A glutamate on one helix of the target, close to a tyrosine and to the small and nonpolar side chains of the N-terminal helix, marked the site considered here. The target was an HTH-like domain-containing protein from Alphaproteobacteria, possibly just one domain of it, and the binder was a 113-residue nanobody. Every structure and every effect on binding came from computation rather than from a laboratory test.

The target sequence was: MAFEALVLGLRELHSEAPKGEKVTAIHLFGIRYSAELSTFTMSDLSKIAENAGLSPKYGTEIRKMVRLSRYVEEKIK

The starting nanobody was: DVQLVESGGGLVQPGGSLRLSCAASESTFPGHMMAWYRQGPGEQRELVAVILGKRIIVYADSVKGRFTISRDNAKNMVYLLMSNLRPEDTAVYYCNRLNSRPWGQGTQVTVSS

Folding the sequences together gives this model.
Amino acid sequence: MAFEALVLGLRELHSEAPKGEKVTAIHLFGIRYSAELSTFTMSDLSKIAENAGLSPKYGTEIRKMVRLSRYVEEKIK
Amino acid sequence: DVQLVESGGGLVQPGGSLRLSCAASESTFPGHMMAWYRQGPGEQRELVAVILGKRIIVYADSVKGRFTISRDNAKNMVYLLMSNLRPEDTAVYYCNRLNSRPWGQGTQVTVSS
């Protein structure tokens, strides 16, 4: 259930992202949902990316952003 | 530092209905993945339903077709409408951001004849 919800959340963010911001959307996913993602393994993060229709290599990008979220937060518009 | 207060639990007969409510205190609420969990006697806490926005909704197989999660972002509320309740739905129900801590006090649902 948590895995599926996160897959759907990543897919929505990526699909709604402007051209040129598709990777930015993946980074935003990692920042915005860092608490929800914090207990997942690297393998799980790669599977989340893959099930969202993305390269499993983006699991690394998500993990970087989960770690970065200790120091930064999403701006509120 | 979101404060979450669950309410709406009670004692109901099998086949009955209840609507649980979750009040959140923080304005960033609409962007969160909100969830209902439950913990039965002697059991581990389990995820029951997840909602993101208005349309991304996931249910546990044990409650599909009987429970409905919804949210009202203007009021910072999350709801769980429980229908056709069964004795095995007896649990303390908790609302939280997905995979987040700490837990609130929860609201007790008891389904008994």

Residues were numbered sequentially along each chain, without an antibody numbering scheme. In the starting model, the binder's CDR3 gathered around that glutamate, target Glu36, with Arg97 forming a salt bridge and Leu98 and Asn99 lying against it. Met33 of CDR1 and Leu52 of CDR2 met target Tyr33, while framework Leu47 and CDR2 residues Val50, Ile56 and Val58 covered the target's N-terminal stretch from Met1 to Glu12. Each mutant was made from, and compared with, the best binder so far, called the working design.

The Val50Leu mutant's affinity was estimated to be close to that of the working design. The longer CDR2 side chain gave up target Ala5 for target Met1, and binder Arg55 formed salt bridges with target Glu12 and Glu16. One nonpolar contact had replaced another, the new ion pairs brought no evident benefit, and Val50 was kept.

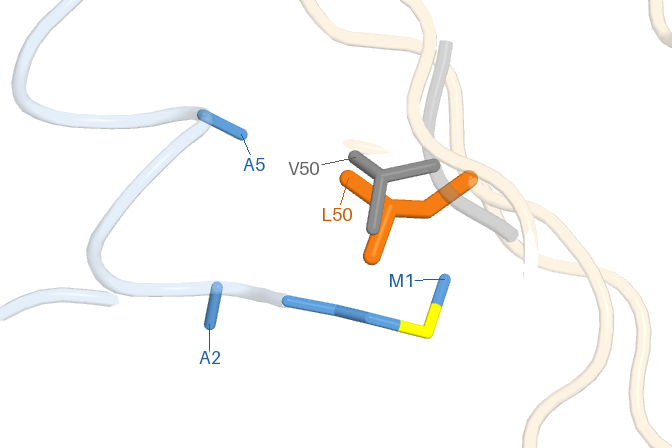
Val50Leu near target Met1, Ala2 and Ala5, with the old side chain in gray, the new one in orange and target residues in blue. Only one of the repeated predictions is pictured each time, with dashes for its possible hydrogen bonds; the text follows the consensus of the predictions, so the two can differ.

Val50Leu + Ile56Tyr + Asn99Leu shifted predicted binding unfavorably. Binder Ile56 had rested on target Leu8 and Glu12, and Asn99 had hydrogen-bonded to the backbone of target Glu36, which a leucine side chain cannot do. The mutant could not be placed reliably, so its contacts were unknown. Since Val50Leu alone had been tolerated, suspicion fell on the other substitutions or on the combination.

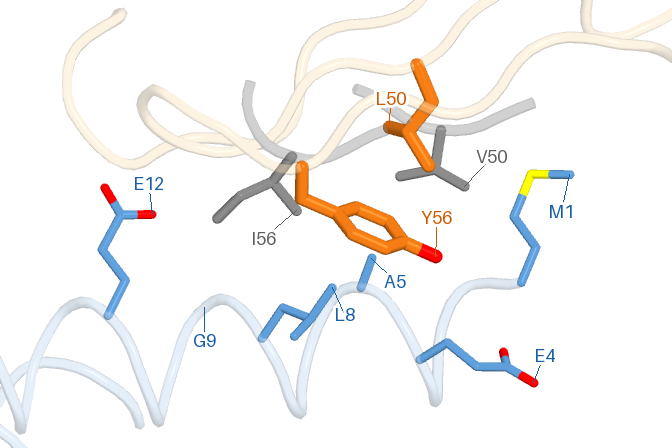
Ile56Tyr and Val50Leu beside target Met1, Glu4, Ala5, Leu8, Gly9 and Glu12.

For Tyr59His + Leu98Ala, the prediction was a binder likely on par with the working design. CDR2 position 59 only grazed target Met1 with either ring. Alanine at position 98 kept target Glu36 but no longer reached Ala2, and binder Met33 traded target Ala5 and Tyr33 for Glu36. Leucine's extra bulk apparently contributed little, or its loss was offset. Neither substitution was retained.

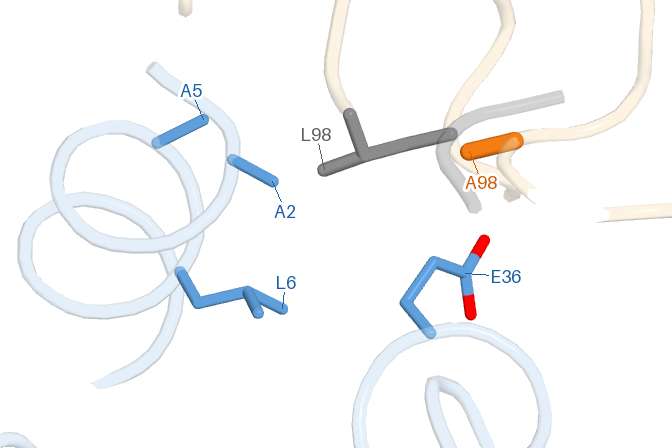
Leu98Ala with target Ala2, Ala5, Leu6 and Glu36.

Modelled engagement of the target waned with Val50Ile + Leu52Arg + Tyr59Val, and no dependable pose emerged. These CDR2 positions had respectively met target Ala5, packed against Tyr33 and brushed Met1. Putting a long, charged arginine into leucine's largely nonpolar surroundings was a plausible cause, although it was not tested separately.

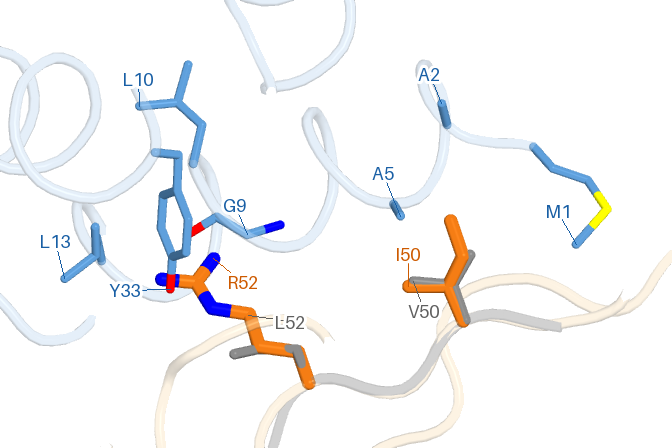
Leu52Arg and Val50Ile, overlaid on the earlier pose, near target Met1, Ala5, Gly9, Leu10 and Tyr33.

Tyr59Lys + Asn99Arg pushed predicted binding downward. A positive charge might have seemed suited to the neighborhood of target Glu36, but binder Arg97 already paired with that carboxylate, and Asn99 had bonded to the backbone instead. The lysine, for its part, replaced a ring at the margin near target Met1. With no trustworthy complex to inspect, the cause remained open.

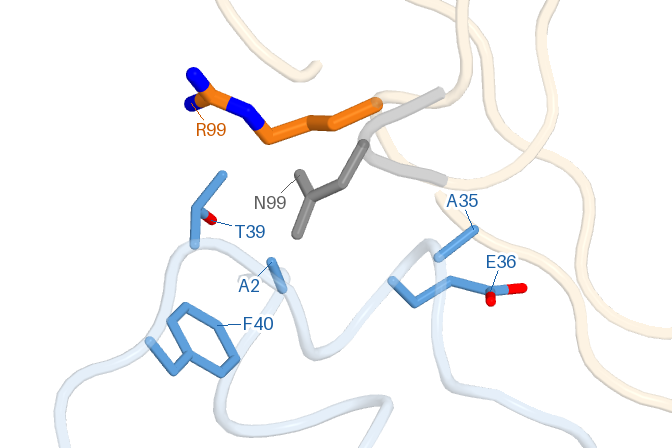
Asn99Arg, overlaid on the earlier pose, with target Ala35, Glu36, Thr39 and Phe40.

The estimated affinity of Arg55His was about that of the working design. This CDR2 arginine had no consistent partner in the starting model, and histidine made only glancing contact with target Glu12. A positive charge here seemed dispensable, as is common at a solvent-exposed rim. The working design stayed as it was.

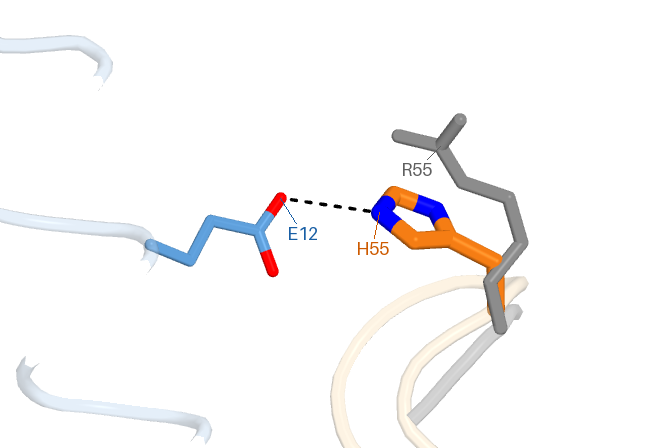
Arg55His beside target Glu12.

Placed in the working design, Ile56Leu + Tyr59Phe + Asn99Tyr moved computed binding in the unfavorable direction. The substitutions altered the branching of the side chain on target Leu8 and Glu12, removed a hydroxyl near target Met1, and put a large ring in place of the amide at target Glu36. The resulting pose was too uncertain to show which mattered.

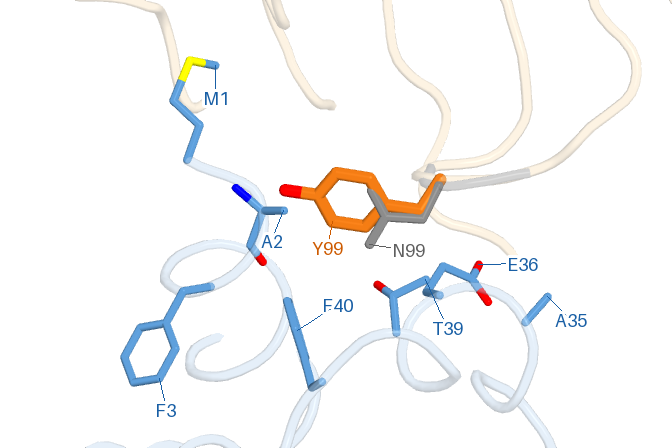
Asn99Tyr, overlaid on the earlier pose, near target Ala2, Phe3, Glu36, Thr39 and Phe40.

Leu98Tyr + Asn99Phe was forecast to bind roughly as tightly as the working design. In CDR3, Tyr98 kept target Ala2 but lost Glu36, and Phe99 exchanged the backbone hydrogen bond for packing on target Thr39. Binder Met33 moved from target Ala5 and Tyr33 to Ala2 and Glu36, while binder Val50 moved from Ala5 to Met1. The asparagine's hydrogen bond was evidently replaceable, at least in this company, but the pair was not carried forward.

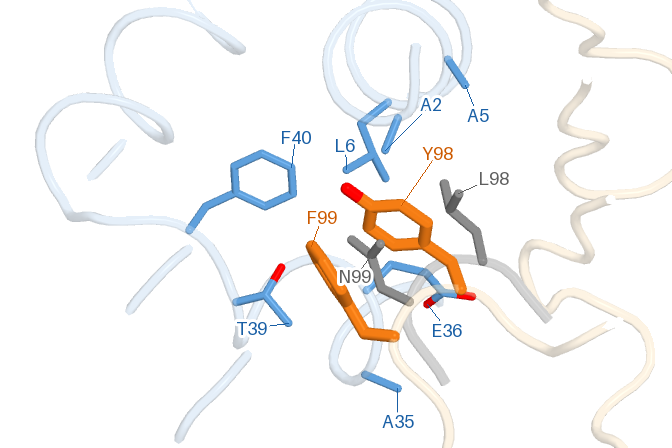
Asn99Phe and Leu98Tyr with target Ala2, Glu36, Thr39 and Phe40.

With Tyr59Phe + Leu98Trp, predicted engagement intensified greatly, and this mutant became the working design. Phe59 skimmed target Met1 as tyrosine had. Trp98 lay against target Ala2, where leucine had touched both Ala2 and Glu36. Binder Met33 and Val50 changed partners just as in the preceding mutant, so that rearrangement alone did not explain the gain. A broad indole could plausibly cover more surface around a small alanine, but its effect was not separated from that of Phe59.

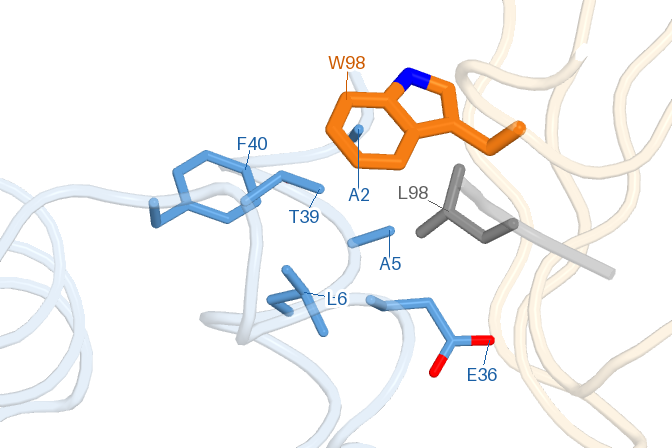
Leu98Trp among target Ala2, Ala5, Leu6, Glu36, Thr39 and Phe40.

Lys54Glu left expected binding essentially where it was. Neither side chain at this CDR2 position held a lasting contact with the target, which probably explained why even a charge reversal went unnoticed. Lys54 was kept.

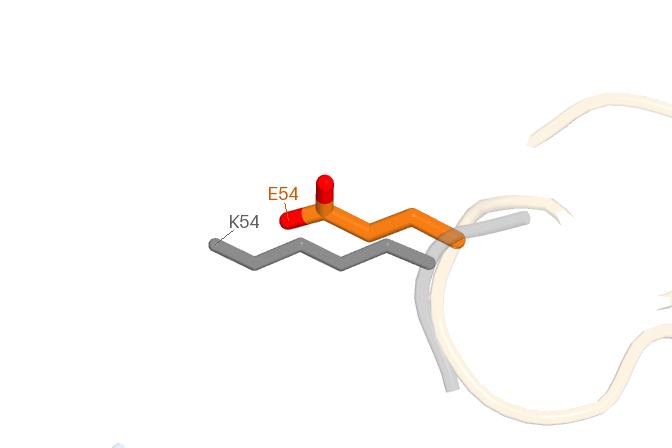
Lys54Glu, with no target residue close enough to be drawn.

The affinity of Met33Val + Trp98Ile was estimated to be lower than that of the working design. Binder Met33 had packed on target Ala2, Leu6 and Glu36. The shorter valine met target Tyr33 and Glu36 instead, and preserved a backbone hydrogen bond to Glu36. Ile98 touched target Ala2 and Glu36, and the polar links from binder Arg97 and Asn99 to Glu36 reappeared. Those links apparently could not make up for shrinking the nonpolar side chains, and the mutant was set aside.

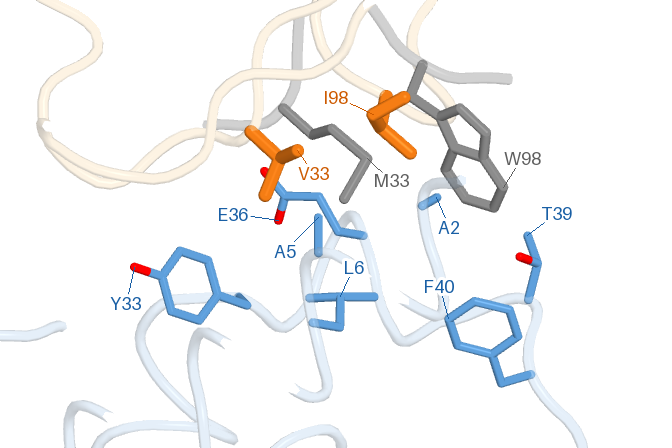
Met33Val and Trp98Ile with target Ala2, Leu6, Tyr33 and Glu36.

Gly31Leu + Leu52Thr + Ile56Met shifted modelled binding for the worse, and the nanobody settled into a different pose. In CDR1, where glycine had just brushed target Glu36, Leu31 made a backbone hydrogen bond to target Arg32. Thr52 abandoned leucine's patch of target Ala5, Leu6 and Tyr33 for a hydrogen bond to Glu12, and Met56 kept target Leu8 and Glu12 but lost Ala5. Binder Met33 also lost its backbone bond to target Glu36. The small, polar threonine may have been unable to hold the original arrangement, though it was not tested alone.

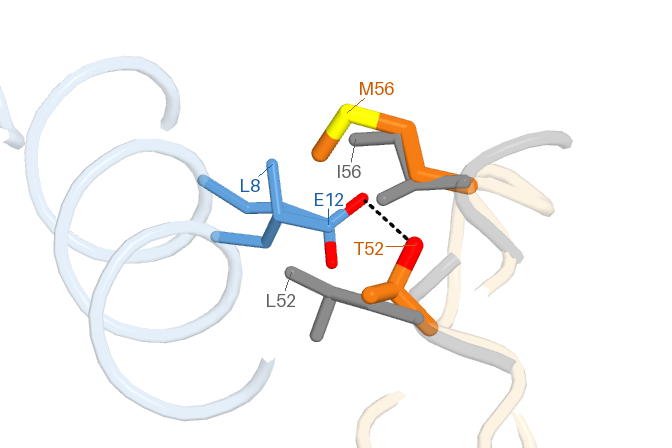
Leu52Thr and Ile56Met near target Leu8 and Glu12, with the old binder overlaid on the new pose.

For Gly31Tyr, the prediction was a likely tighter binder, and it became the working design. Where glycine had offered no side chain, the ring packed against target Arg32 and Ile76. Binder Phe29 also reached target Ile76, Ile56 met target Gly9, and Trp98 met target Glu36. This gain belonged to a single substitution. An aromatic ring suits both the flat end of an arginine and the hydrocarbon of an isoleucine, and here it probably extended the interface toward the target's C-terminus.

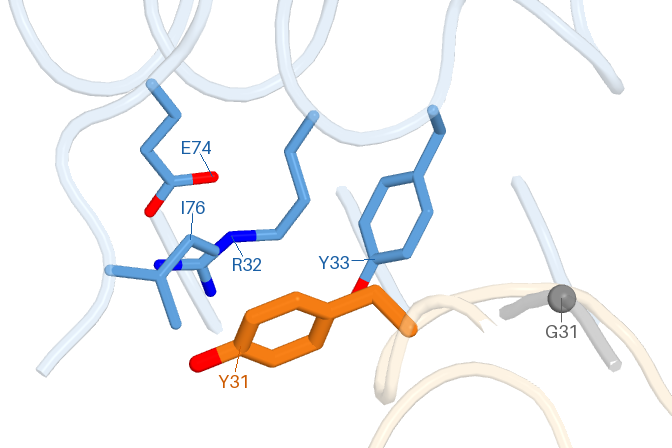
Gly31Tyr with target Arg32, Tyr33, Glu74 and Ile76, the old binder overlaid on the new pose.

Computed engagement waned sharply with Leu52Ile + Phe59Met. Ile52 retained target Ala5, Leu6 and Tyr33 but lost leucine's contact with Glu36, while position 59 remained marginal at target Met1. Binder Trp98 lost packing it had by then acquired on target Thr39 and Phe40, and Ile56 lost target Gly9. Isoleucine branches closer to the backbone than leucine and may have disturbed the fit, but removal of the Phe59 ring could also have contributed. Neither substitution was kept.

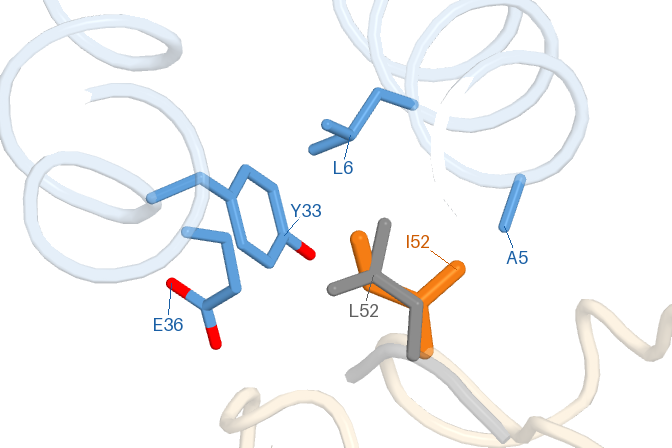
Leu52Ile against target Ala5, Leu6, Tyr33 and Glu36.

Leu52Ala + Gly53Ile + Ile56Lys drove predicted binding far downward and displaced the pose. In CDR2, Ala52 met only target Leu8, having lost all of leucine's partners. Ile53 packed on target Glu12 and made a backbone hydrogen bond to it, whereas glycine had lightly touched target Tyr33. Lys56 kept target Leu8 but lost Ala5, Gly9 and Glu12, and brought its charge close to target Arg11. Binder Phe29 also left target Ile76. Lost nonpolar packing and charge repulsion were both plausible causes, and the mutant was discarded.

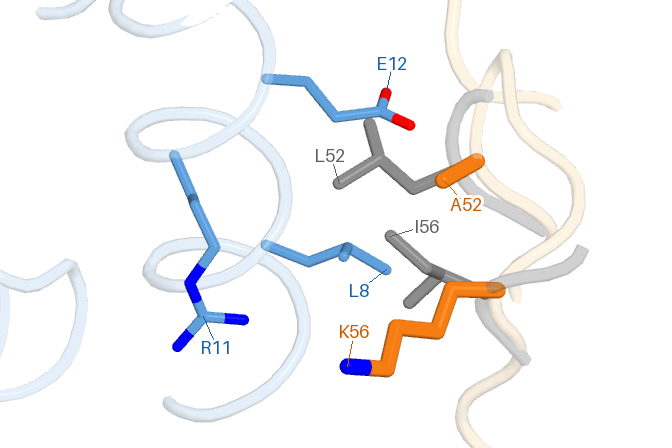
Ile56Lys and Leu52Ala near target Leu8, Arg11 and Glu12, with the old binder overlaid on the new pose.

The affinity of Thr28Leu + Arg55His + Ile57Thr was estimated to be higher than that of the working design, which it replaced. Binder Arg55, by then forming salt bridges with target Glu12 and Glu16, gave way to a histidine hydrogen-bonded to Glu12, and Ile56 lost target Gly9. Positions 28 in CDR1 and 57 in CDR2 had no regular target contact before or after. The contacts did not explain the gain, and Arg55His alone had been neutral in the starting nanobody, so no one substitution could be credited.

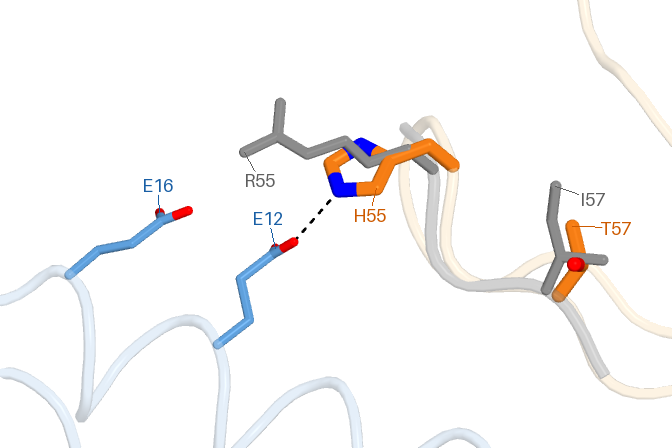
Arg55His and Ile57Thr with target Glu12 and Glu16.

The best design overall thus carried Thr28Leu + Gly31Tyr + Arg55His + Ile57Thr + Tyr59Phe + Leu98Trp. It was predicted to bind far better than the starting nanobody, through a confidently modelled interface.

Its sequence was: DVQLVESGGGLVQPGGSLRLSCAASESLFPYHMMAWYRQGPGEQRELVAVILGKHITVFADSVKGRFTISRDNAKNMVYLLMSNLRPEDTAVYYCNRWNSRPWGQGTQVTVSS

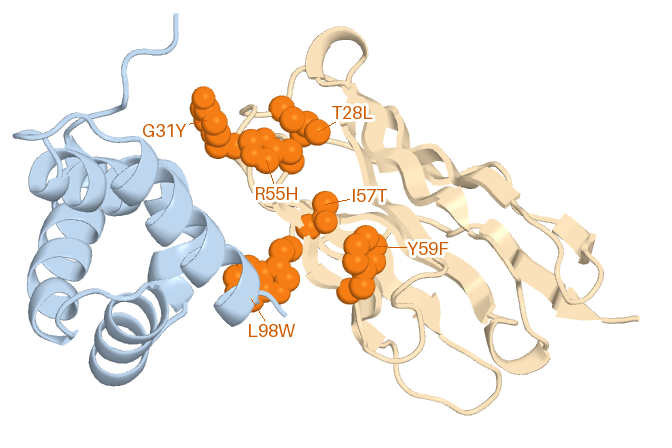
The final complex, with the target in pale blue, the binder in pale orange and side chains that differ from the start as orange spheres.

Taken together, the predictions favored nonpolar and aromatic coverage of this target. The preferred binder had tryptophan at position 98, spanning target Ala2, Glu36, Thr39 and Phe40, and methionine at 33, packed on Ala2 and Glu36 with a backbone hydrogen bond to the latter. Binder Leu52 bridged target Ala5, Leu6, Tyr33 and Glu36, while the aliphatic Leu47, Val50, Ile56 and Val58 covered the target from Met1 to Leu8. The best-isolated preference was for tyrosine over glycine at binder position 31, finally lying on target Arg32 and Tyr33, with Phe29 and Pro30 against target Ile76. At the rim, a histidine hydrogen bond from position 55 to target Glu12 sufficed, and position 54 accepted either charge.

The predictions argued against replacing binder Leu52 or Ile56, since every mutant that did so fared worse, although always with other substitutions present. They also disfavored shrinking Met33 and Trp98 together, placing a positive charge near target Arg11, and giving up packing for salt bridges to the target's glutamates.